# Fitting an antibody to a RelE/ParE family toxin

A surface that mixes charged and hydrophobic groups poses a chemical problem: a binder must cover the nonpolar parts without burying charges that have no partner. The target here, a type II toxin-antitoxin system RelE/ParE family toxin from Streptomyces, presents such a surface across helix, strand and loop. All structures and binding outcomes below are computed, not measured.

Target sequence: MGKWIVIVQWGDYQHELNRGAESTKDQALEELRAAAQTYLPNPGIQEKWRRVYRFADRESYFVVIKGATTKWRCTFRLAELVSDSTDPAVAGKAQAEDTAADMAAEPQDRVPPGFG

Starting antibody Fv: VH: EVQLLESGGGLVQPGGSLRLSCAASGFTFSNYGMSWVRQAPGKGLEWVSSIFPDGGNTYYADSVKGRFTISRDNSKNTLYLQMNSLRAEDTAVYYCARLTSSYYLRGSGFAVWGQGTTVTVSS VL: QAVLTQPASLSASPGASASLTCTLRSGINLGSQLIYWYQQKPGSPPQYLLRYLSDSVKQQGSGVPSRFSGSKDASANAGILLISGLQSEDEADYYCMIGYFKSFVFGGGTKLTVL

Predicted structure:
């Protein structure tokens, strides 16, 4: 299982909402859905209204938040950790999962490329 | 297993001070926001204070603002509450809790709780 | 200033259903608030039951039976914890909570008695 994070971006700012948690994709999706409805760029914002748009992939959101005088336009996305230079095992684990998925999807009668 | 273990409670006179600790294990402490929640004898739950993962943002209930200081030492996986100018109404069981959403308060909550430590303020 | 109001007590029979209300006062629409529910038994810390914003944005706590569910009553501006198929171990105090502005607000709690 990969490690999944929720990223929020607004203006020039971008950061993780659940970084470092041992989050499955499903757990990160739950957090993403909740964040789209509840997140505020600044806890002091007095929200007047919020509009939540889900992108066509259904796994990311564009959210417009109106405070007293200012609108914030926030994008919420998922990302999977696929390598970490401080932990080489992360890359090996992600690659093994990609290989397993590829093998499950490929026809049994495929011919290897070239001479090998 | 995720665990939170509070300590430092005890009997103190009004105007005194105590420091509570919460030892965290089973998760990467530095990635989570943390909170203190208290419960007076026979009463309901009351939020006291919260701190973001890097320790930079802190929030307090009005009833404790200016008297209590929340802090954390991520190298020791420990959350603290310094309680000064204690009053009788501060008598409670104090719970350590982990925030569900570490970088914002609206829509966040407490899914993981410690067992609590008892603070008694009486003369 | 947000205030969550819960009835102090509620009684229901084993096997029946209990509907615990949590009303948000002060002119704030509860429909946009993510409501958390907690169970507390005597001598124990609170335990997370579930959170509910809408049918598409909700979460059951780990190990919490599906007979616990959340909903909202828009006309009453209230959150509802429904406990169906009541069992004796459901006898406990129940708290609702929201994160609001720069703070967290708990309801006063409902003592549920199963008779």
């Amino acid at each position: 299982m990969g490690k999944w994070i929720v990223i929020v971006q607004w203006g020039d700012y971008q950061h993780e909402l659940n970084r470092g948690a041992e989050s499955t994709k499903d757990q990160a999706l739950e957090e993403l859905r909740a964040a789209a409805q509840t997140y505020l760029p600044n806890p002091g914002i007095q929200e007047k209204w919020r509009r939540v748009y889900r992108f066509a992939d259904r796994e990311s959101y564009f959210v417009v938040i109106k405070g007293a005088t200012t609108k914030w336009r926030c994008t919420f996305r998922l990302a999977e950790l696929v390598s970490d230079s401080t932990d080489p095992a992360v890359a090996g684990k992600a690659q093994a999962e990609d290989t397993a998925a590829d093998m499950a999807a490929e026809p049994q009668d495929r011919v290897p490329p070239g001479f090998g | 297993e995720v665990q939170l273990l509070e300590s430092g409670g005890g009997l103190v006179q009004p105007g005194g001070s105590l420091r509570l600790s919460c030892a965290a294990s089973g998760f990467t402490f530095s990635n989570y926001g943390m909170s203190w929640v208290r419960q007076a004898p026979g009463k309901g739950l009351e939020w006291v204070s919260s701190i973001f993962p890097d320790g930079g943002n802190t929030y307090y209930a009005d009833s404790v603002k200016g008297r209590f200081t929340i802090s954390r030492d991520n190298s020791k996986n420990t959350l603290y509450l310094q309680m000064n100018s204690l009053r009788a109404e501060d008598t409670a069981v104090y719970y350590c809790a982990r925030l569900t959403s570490s970088y914002y308060l609206r829509g966040s909550g407490f899914a993981v709780w410690g067992q609590g430590t008892t603070v008694t303020v009486s003369s | 200033q947000a205030v969550l109001t819960q009835p102090a007590s509620l009684s229901a029979s084993p096997g029946a259903s209990a509907s615990l209300t949590c009303t948000l006062r002060s002119g704030i629409n509860l429909g946009s608030q993510l409501i958390y529910w907690y169970q507390q038994k005597p001598g124990s810390p609170p335990q997370y039951l579930l959170r509910y914003l809408s049918d598409s944005v909700k979460q059951q706590g780990s190990g919490v039976p599906s007979r616990f569910s959340g909903s909202k009553d828009a006309s009453a501006n209230a959150g509802i914890l429904l406990i169906s198929g009541l069992q004796s171990e459901d006898e406990a105090d129940y708290y609702c909570m929201i994160g609001y502005f720069k703070s967290f607000v708990f309801g006063g709690g409902t003592k549920l008695t199963v008779l």

Binder residues are marked HC (heavy chain) or LC (light chain), and unmarked residues belong to the target. Numbering is sequential along each chain and follows no antibody scheme. Each variant is built from and compared with the current lead, the best design so far.

## CDR-H3 and its surroundings

Once HC Tyr104 to Ile and HC Gly107 to His are in the sequence, predicted affinity is lower. In the starting design, the tyrosine lies against Leu17, Ala35 and Tyr39, while the glycine grazes Thr38. The variant cannot be placed reliably, so lost ring packing and crowding by histidine are only possible explanations.

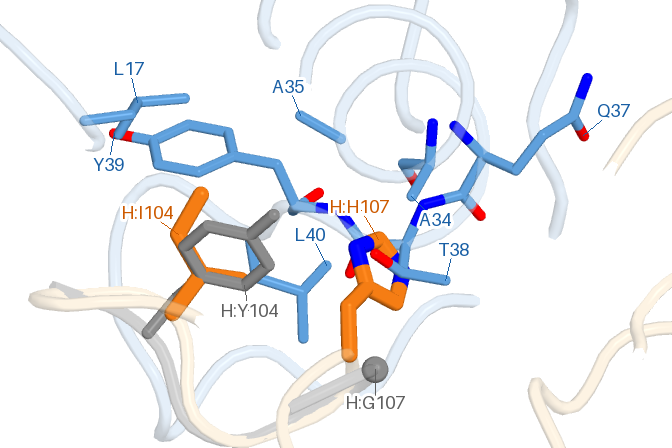
HC Tyr104 to Ile and HC Gly107 to His are overlaid on the earlier pose near Leu17, Ala35, Thr38 and Tyr39, with old side chains gray, new ones orange and target residues blue. Dashes in these pictures mark polar contacts in a single prediction; the description keeps to bonds found in a majority of the models.

With HC Ser101 to Lys and LC Arg51 to Lys, predicted engagement fades sharply. Both original residues face Glu31, the serine brushing it and the framework arginine forming a salt bridge. No dependable pose emerges, but lysine may be too long for the first site and lack arginine's bonding geometry at the second.

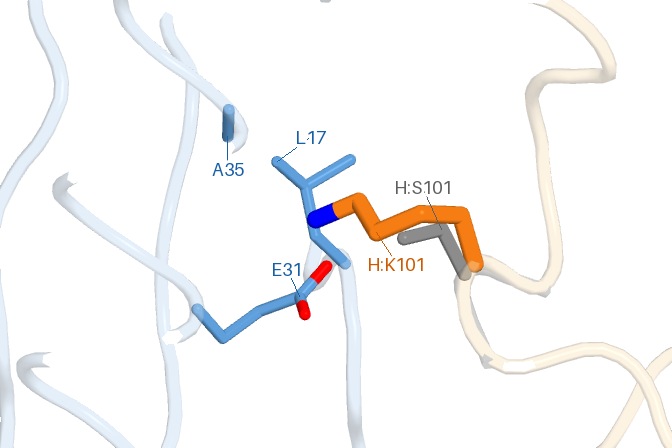
HC Ser101 to Lys is overlaid on the earlier pose near Leu17, Glu31 and Ala35.

When HC Tyr103 to His and HC Tyr104 to Phe are modeled, the complex is destabilized. HC Tyr103 normally rests on Leu17 and hydrogen-bonds to Arg19. Histidine shrinks that ring and phenylalanine removes its neighbor's hydroxyl. Either loss could matter, though the new geometry is uncertain.

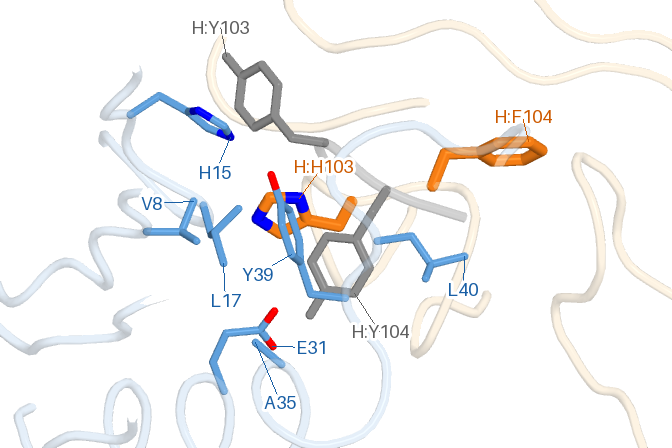
HC Tyr103 to His and HC Tyr104 to Phe are overlaid on the earlier pose near His15, Leu17 and Tyr39.

The variant with HC Asn31 to Asp and HC Ser101 to Gly has predicted binding on par with the current lead. In CDR-H1, asparagine touches Arg19 and Gly20, whereas aspartate forms salt bridges with Lys3 and Arg19. Glycine trades a faint Glu31 contact for one with Leu17. The bridges may barely repay their desolvation, or the changes may offset each other. The starting design is retained.

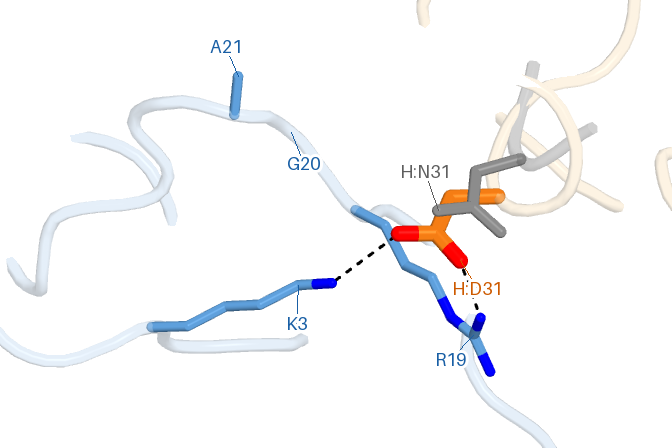
HC Asn31 to Asp is shown with Lys3, Arg19, Gly20 and Ala21.

## The target helix and its neighboring loops

Computationally, the binder carrying HC Leu105 to Ile and LC Gln33 to Asn binds far more favorably, and it becomes the current lead. Leucine has no persistent target contact, but isoleucine meets Pro43. LC position 33 makes no lasting contact before or after. Elsewhere, HC Arg106 gains a hydrogen bond to the Thr38 backbone, and LC Leu34 loses its packing against Thr38. Beta-branched isoleucine may help shape CDR-H3, although neither change is tested alone.

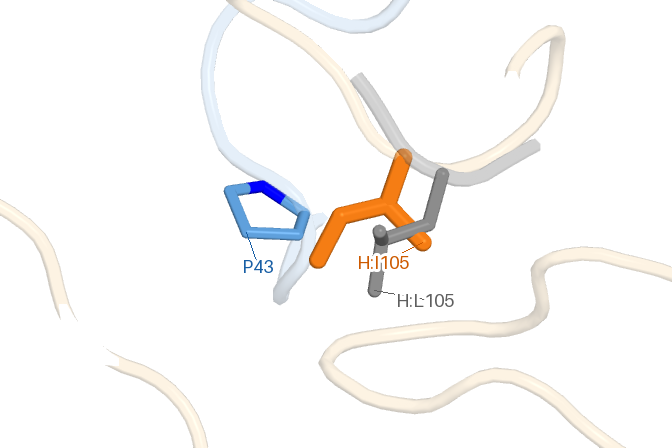
HC Leu105 to Ile is shown with Pro43.

Once HC Tyr104 to Arg and LC Ser32 to Thr are introduced, expected affinity is much lower. The tyrosine in the current lead covers Leu17, Ala35, Thr38 and Tyr39 and hydrogen-bonds to Thr38, while the serine only skims Gln37 and Thr38. The variant's placement is unresolved, but a flexible cation plausibly suits this largely nonpolar patch poorly.

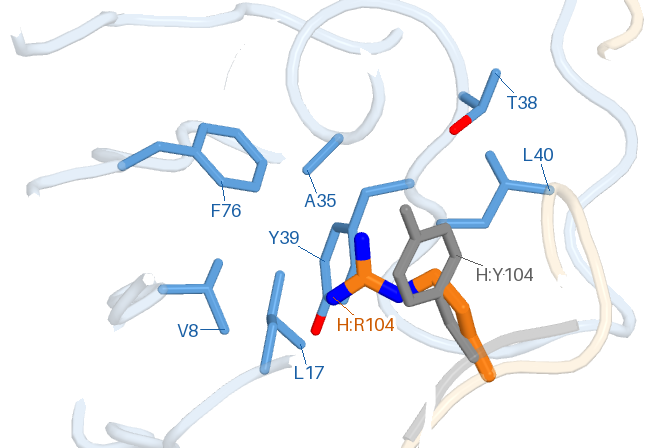
HC Tyr104 to Arg is overlaid on the earlier pose near Leu17, Ala35, Thr38 and Tyr39.

With HC Thr100 to Gln and HC Ser101 to Asn, modeled engagement fades. Glutamine gives up threonine's light touch on Asn18, asparagine only grazes Leu17 and Glu31, and HC Tyr103 loses its packing against Glu16. The larger side chains may disturb the loop's fit along the target strand.

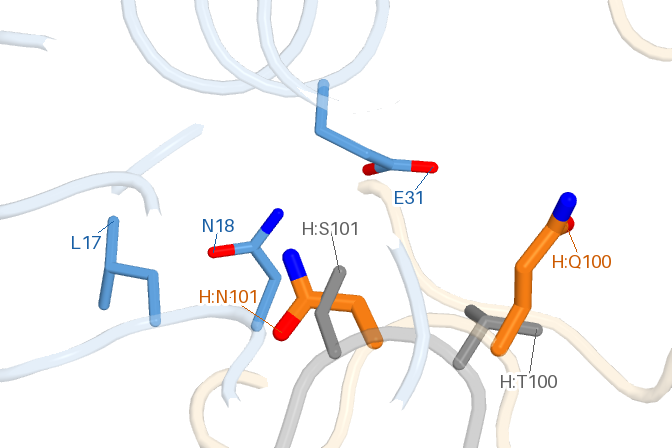
HC Thr100 to Gln and HC Ser101 to Asn are shown with Leu17, Asn18 and Glu31.

When HC Asn31 to Glu and HC Ser101 to Tyr are modeled, the complex is strongly destabilized. Glutamate exchanges a hydrogen bond to Arg19 for a salt bridge with Lys3, and tyrosine presses against Glu31 and Ala34. However, the pose shifts, HC Tyr103 leaves His15, and the bridge from LC Arg51 to Glu31 breaks. Bulk at HC position 101 may displace more useful contacts than it adds.

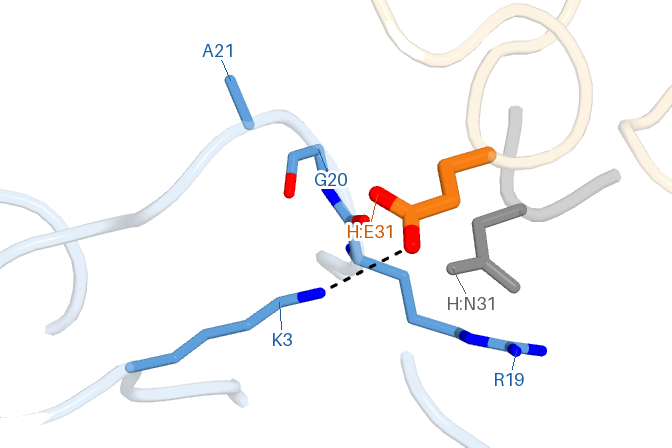
HC Asn31 to Glu is shown with Lys3, Arg19 and Gly20.

## Around Glu47

For HC Phe110 to Met with LC Ser32 to Asn, predicted binding is about level with the current lead, which is kept. Neither residue at HC position 110 steadily touches the target. The asparagine gains a hydrogen bond to Glu47, perhaps merely replacing one to water.

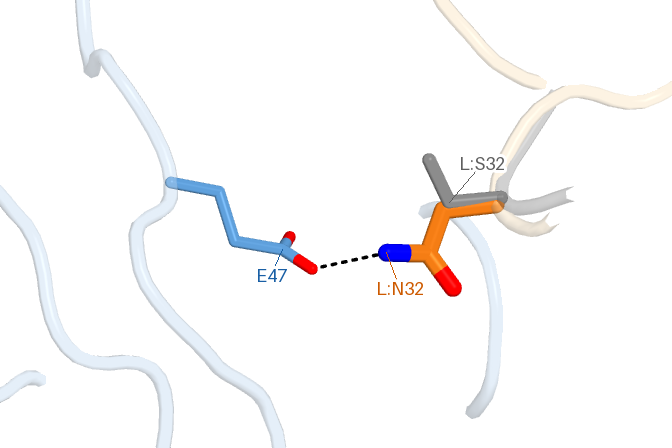
LC Ser32 to Asn is shown with Glu47.

Computationally, the binder carrying HC Thr100 to Ser and HC Arg106 to Tyr binds far less favorably. The threonine scarcely reaches Asn18, but the arginine lies on Leu40, bonds to the Thr38 backbone and pairs with Glu47, despite the nearby positive charge of Arg50. Tyrosine cannot supply that salt bridge, a plausible cause that remains uncertain without a trustworthy pose.

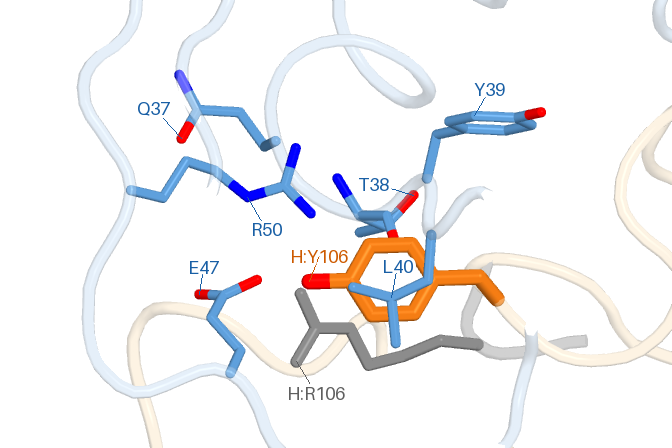
HC Arg106 to Tyr is overlaid on the earlier pose near Thr38, Leu40, Glu47 and Arg50.

## The Arg19 and Pro43 loops

Once HC Asn31 to Asp and LC Lys102 to Ser are in place, predicted affinity is higher, and this variant becomes the current lead. Aspartate stays against Arg19 but lacks asparagine's hydrogen bond. Serine, in CDR-L3, touches Pro43 as lysine does, while HC Tyr59 loses its contact there. These contacts do not explain the gain.

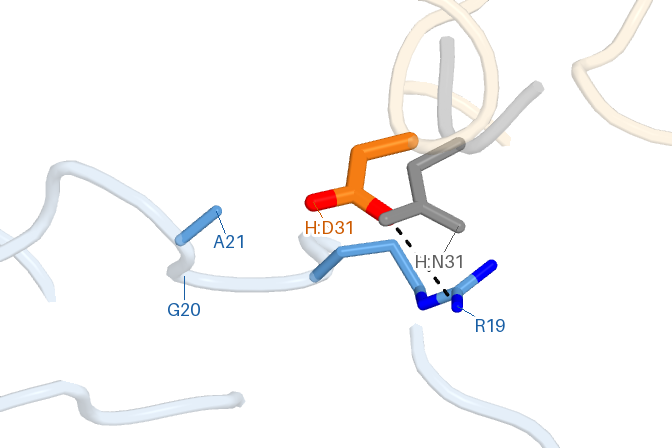
HC Asn31 to Asp is shown with Arg19, Gly20 and Ala21.

With HC Asp31 to Glu and HC Tyr104 to Gln, engagement is predicted to weaken. Glutamate trades Arg19 packing for a hydrogen bond to the Ala21 backbone, and glutamine retains only Tyr39 among the ring's partners. HC Tyr59 regains Pro43, but HC Ser101 loses a hydrogen bond to Glu31 and HC Tyr103 leaves His15. Reduced nonpolar coverage probably contributes.

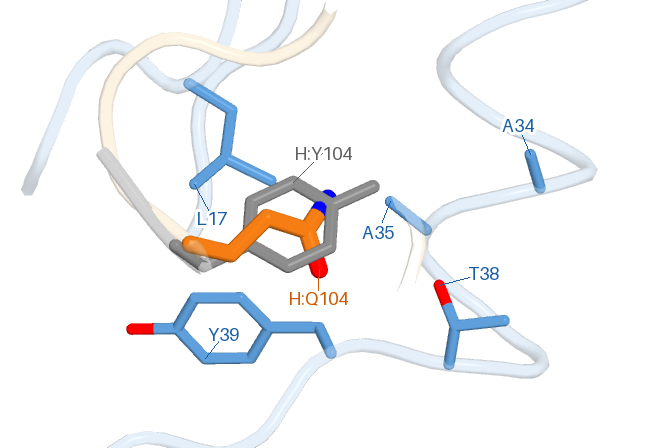
HC Tyr104 to Gln is shown with Leu17, Ala35, Thr38 and Tyr39.

When LC Leu34 to Ile and LC Phe101 to Tyr are modeled, the complex is destabilized. Isoleucine settles against Thr38, which the original leucine only brushes, and LC Leu53 joins it there. Tyrosine keeps the ring contact with Gly44 and adds packing and a hydrogen bond to Gln46. The added contacts leave the decline unexplained.

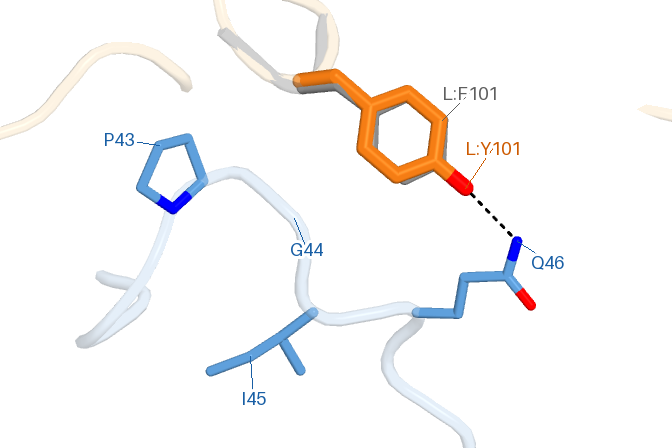
LC Phe101 to Tyr is shown with Pro43, Gly44, Ile45 and Gln46.

For HC Ile105 to Trp with LC Ser102 to Thr, predicted binding is far weaker than that of the current lead. Isoleucine's now slight contact with Pro43 disappears with tryptophan, while threonine preserves serine's contact there. HC Arg106 and LC Leu53 gain packing against Thr38. The contacts hardly account for so large a drop, though the bulky indole may strain CDR-H3.

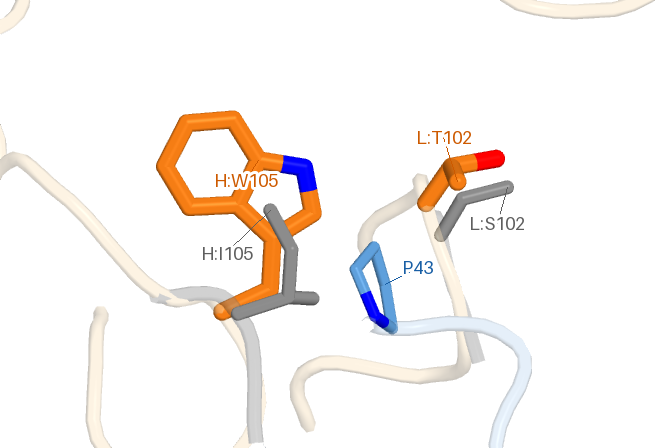
HC Ile105 to Trp and LC Ser102 to Thr are shown with Pro43.

## The whole interface

The best design overall carries HC Asn31 to Asp, HC Leu105 to Ile, LC Gln33 to Asn and LC Lys102 to Ser. It is predicted to bind far better than the start, with moderate confidence in the modeled interface.

Final sequence: VH: EVQLLESGGGLVQPGGSLRLSCAASGFTFSDYGMSWVRQAPGKGLEWVSSIFPDGGNTYYADSVKGRFTISRDNSKNTLYLQMNSLRAEDTAVYYCARLTSSYYIRGSGFAVWGQGTTVTVSS VL: QAVLTQPASLSASPGASASLTCTLRSGINLGSNLIYWYQQKPGSPPQYLLRYLSDSVKQQGSGVPSRFSGSKDASANAGILLISGLQSEDEADYYCMIGYFSSFVFGGGTKLTVL

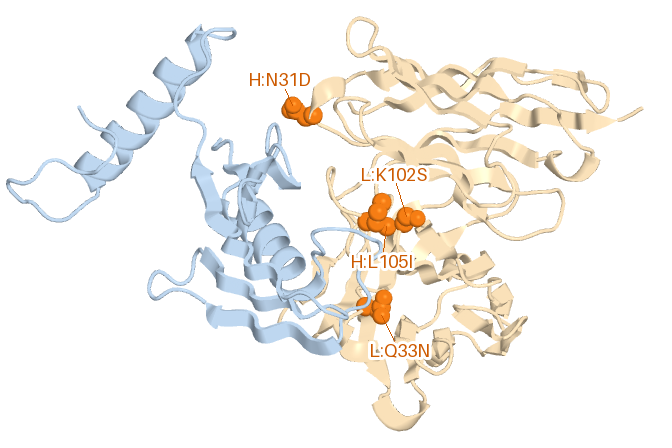
The final complex is shown with the target pale blue, the binder pale orange and side chains that differ from the start as orange spheres.

The predictions favor an interface centered on CDR-H3, with HC Tyr103 along the strand from His15 to Leu17 and HC Tyr104 spanning Leu17, Ala35, Thr38 and Tyr39. They also favor arginines facing the target's glutamates, HC Arg106 at Glu47 and LC Arg51 at Glu31. Nonpolar LC Leu53 and LC Val57 line the helix, and LC Phe101 covers Gly44.

Because the changes come in pairs, preferences at single positions remain inferences. HC Ile105 is favored together with LC Asn33, and HC Asp31 together with LC Ser102, while HC position 101 appears to need a small residue. The predictions argue against replacing the central tyrosines or either arginine, adding bulk at HC positions 101 or 105, and judging a change only by the contacts it gains.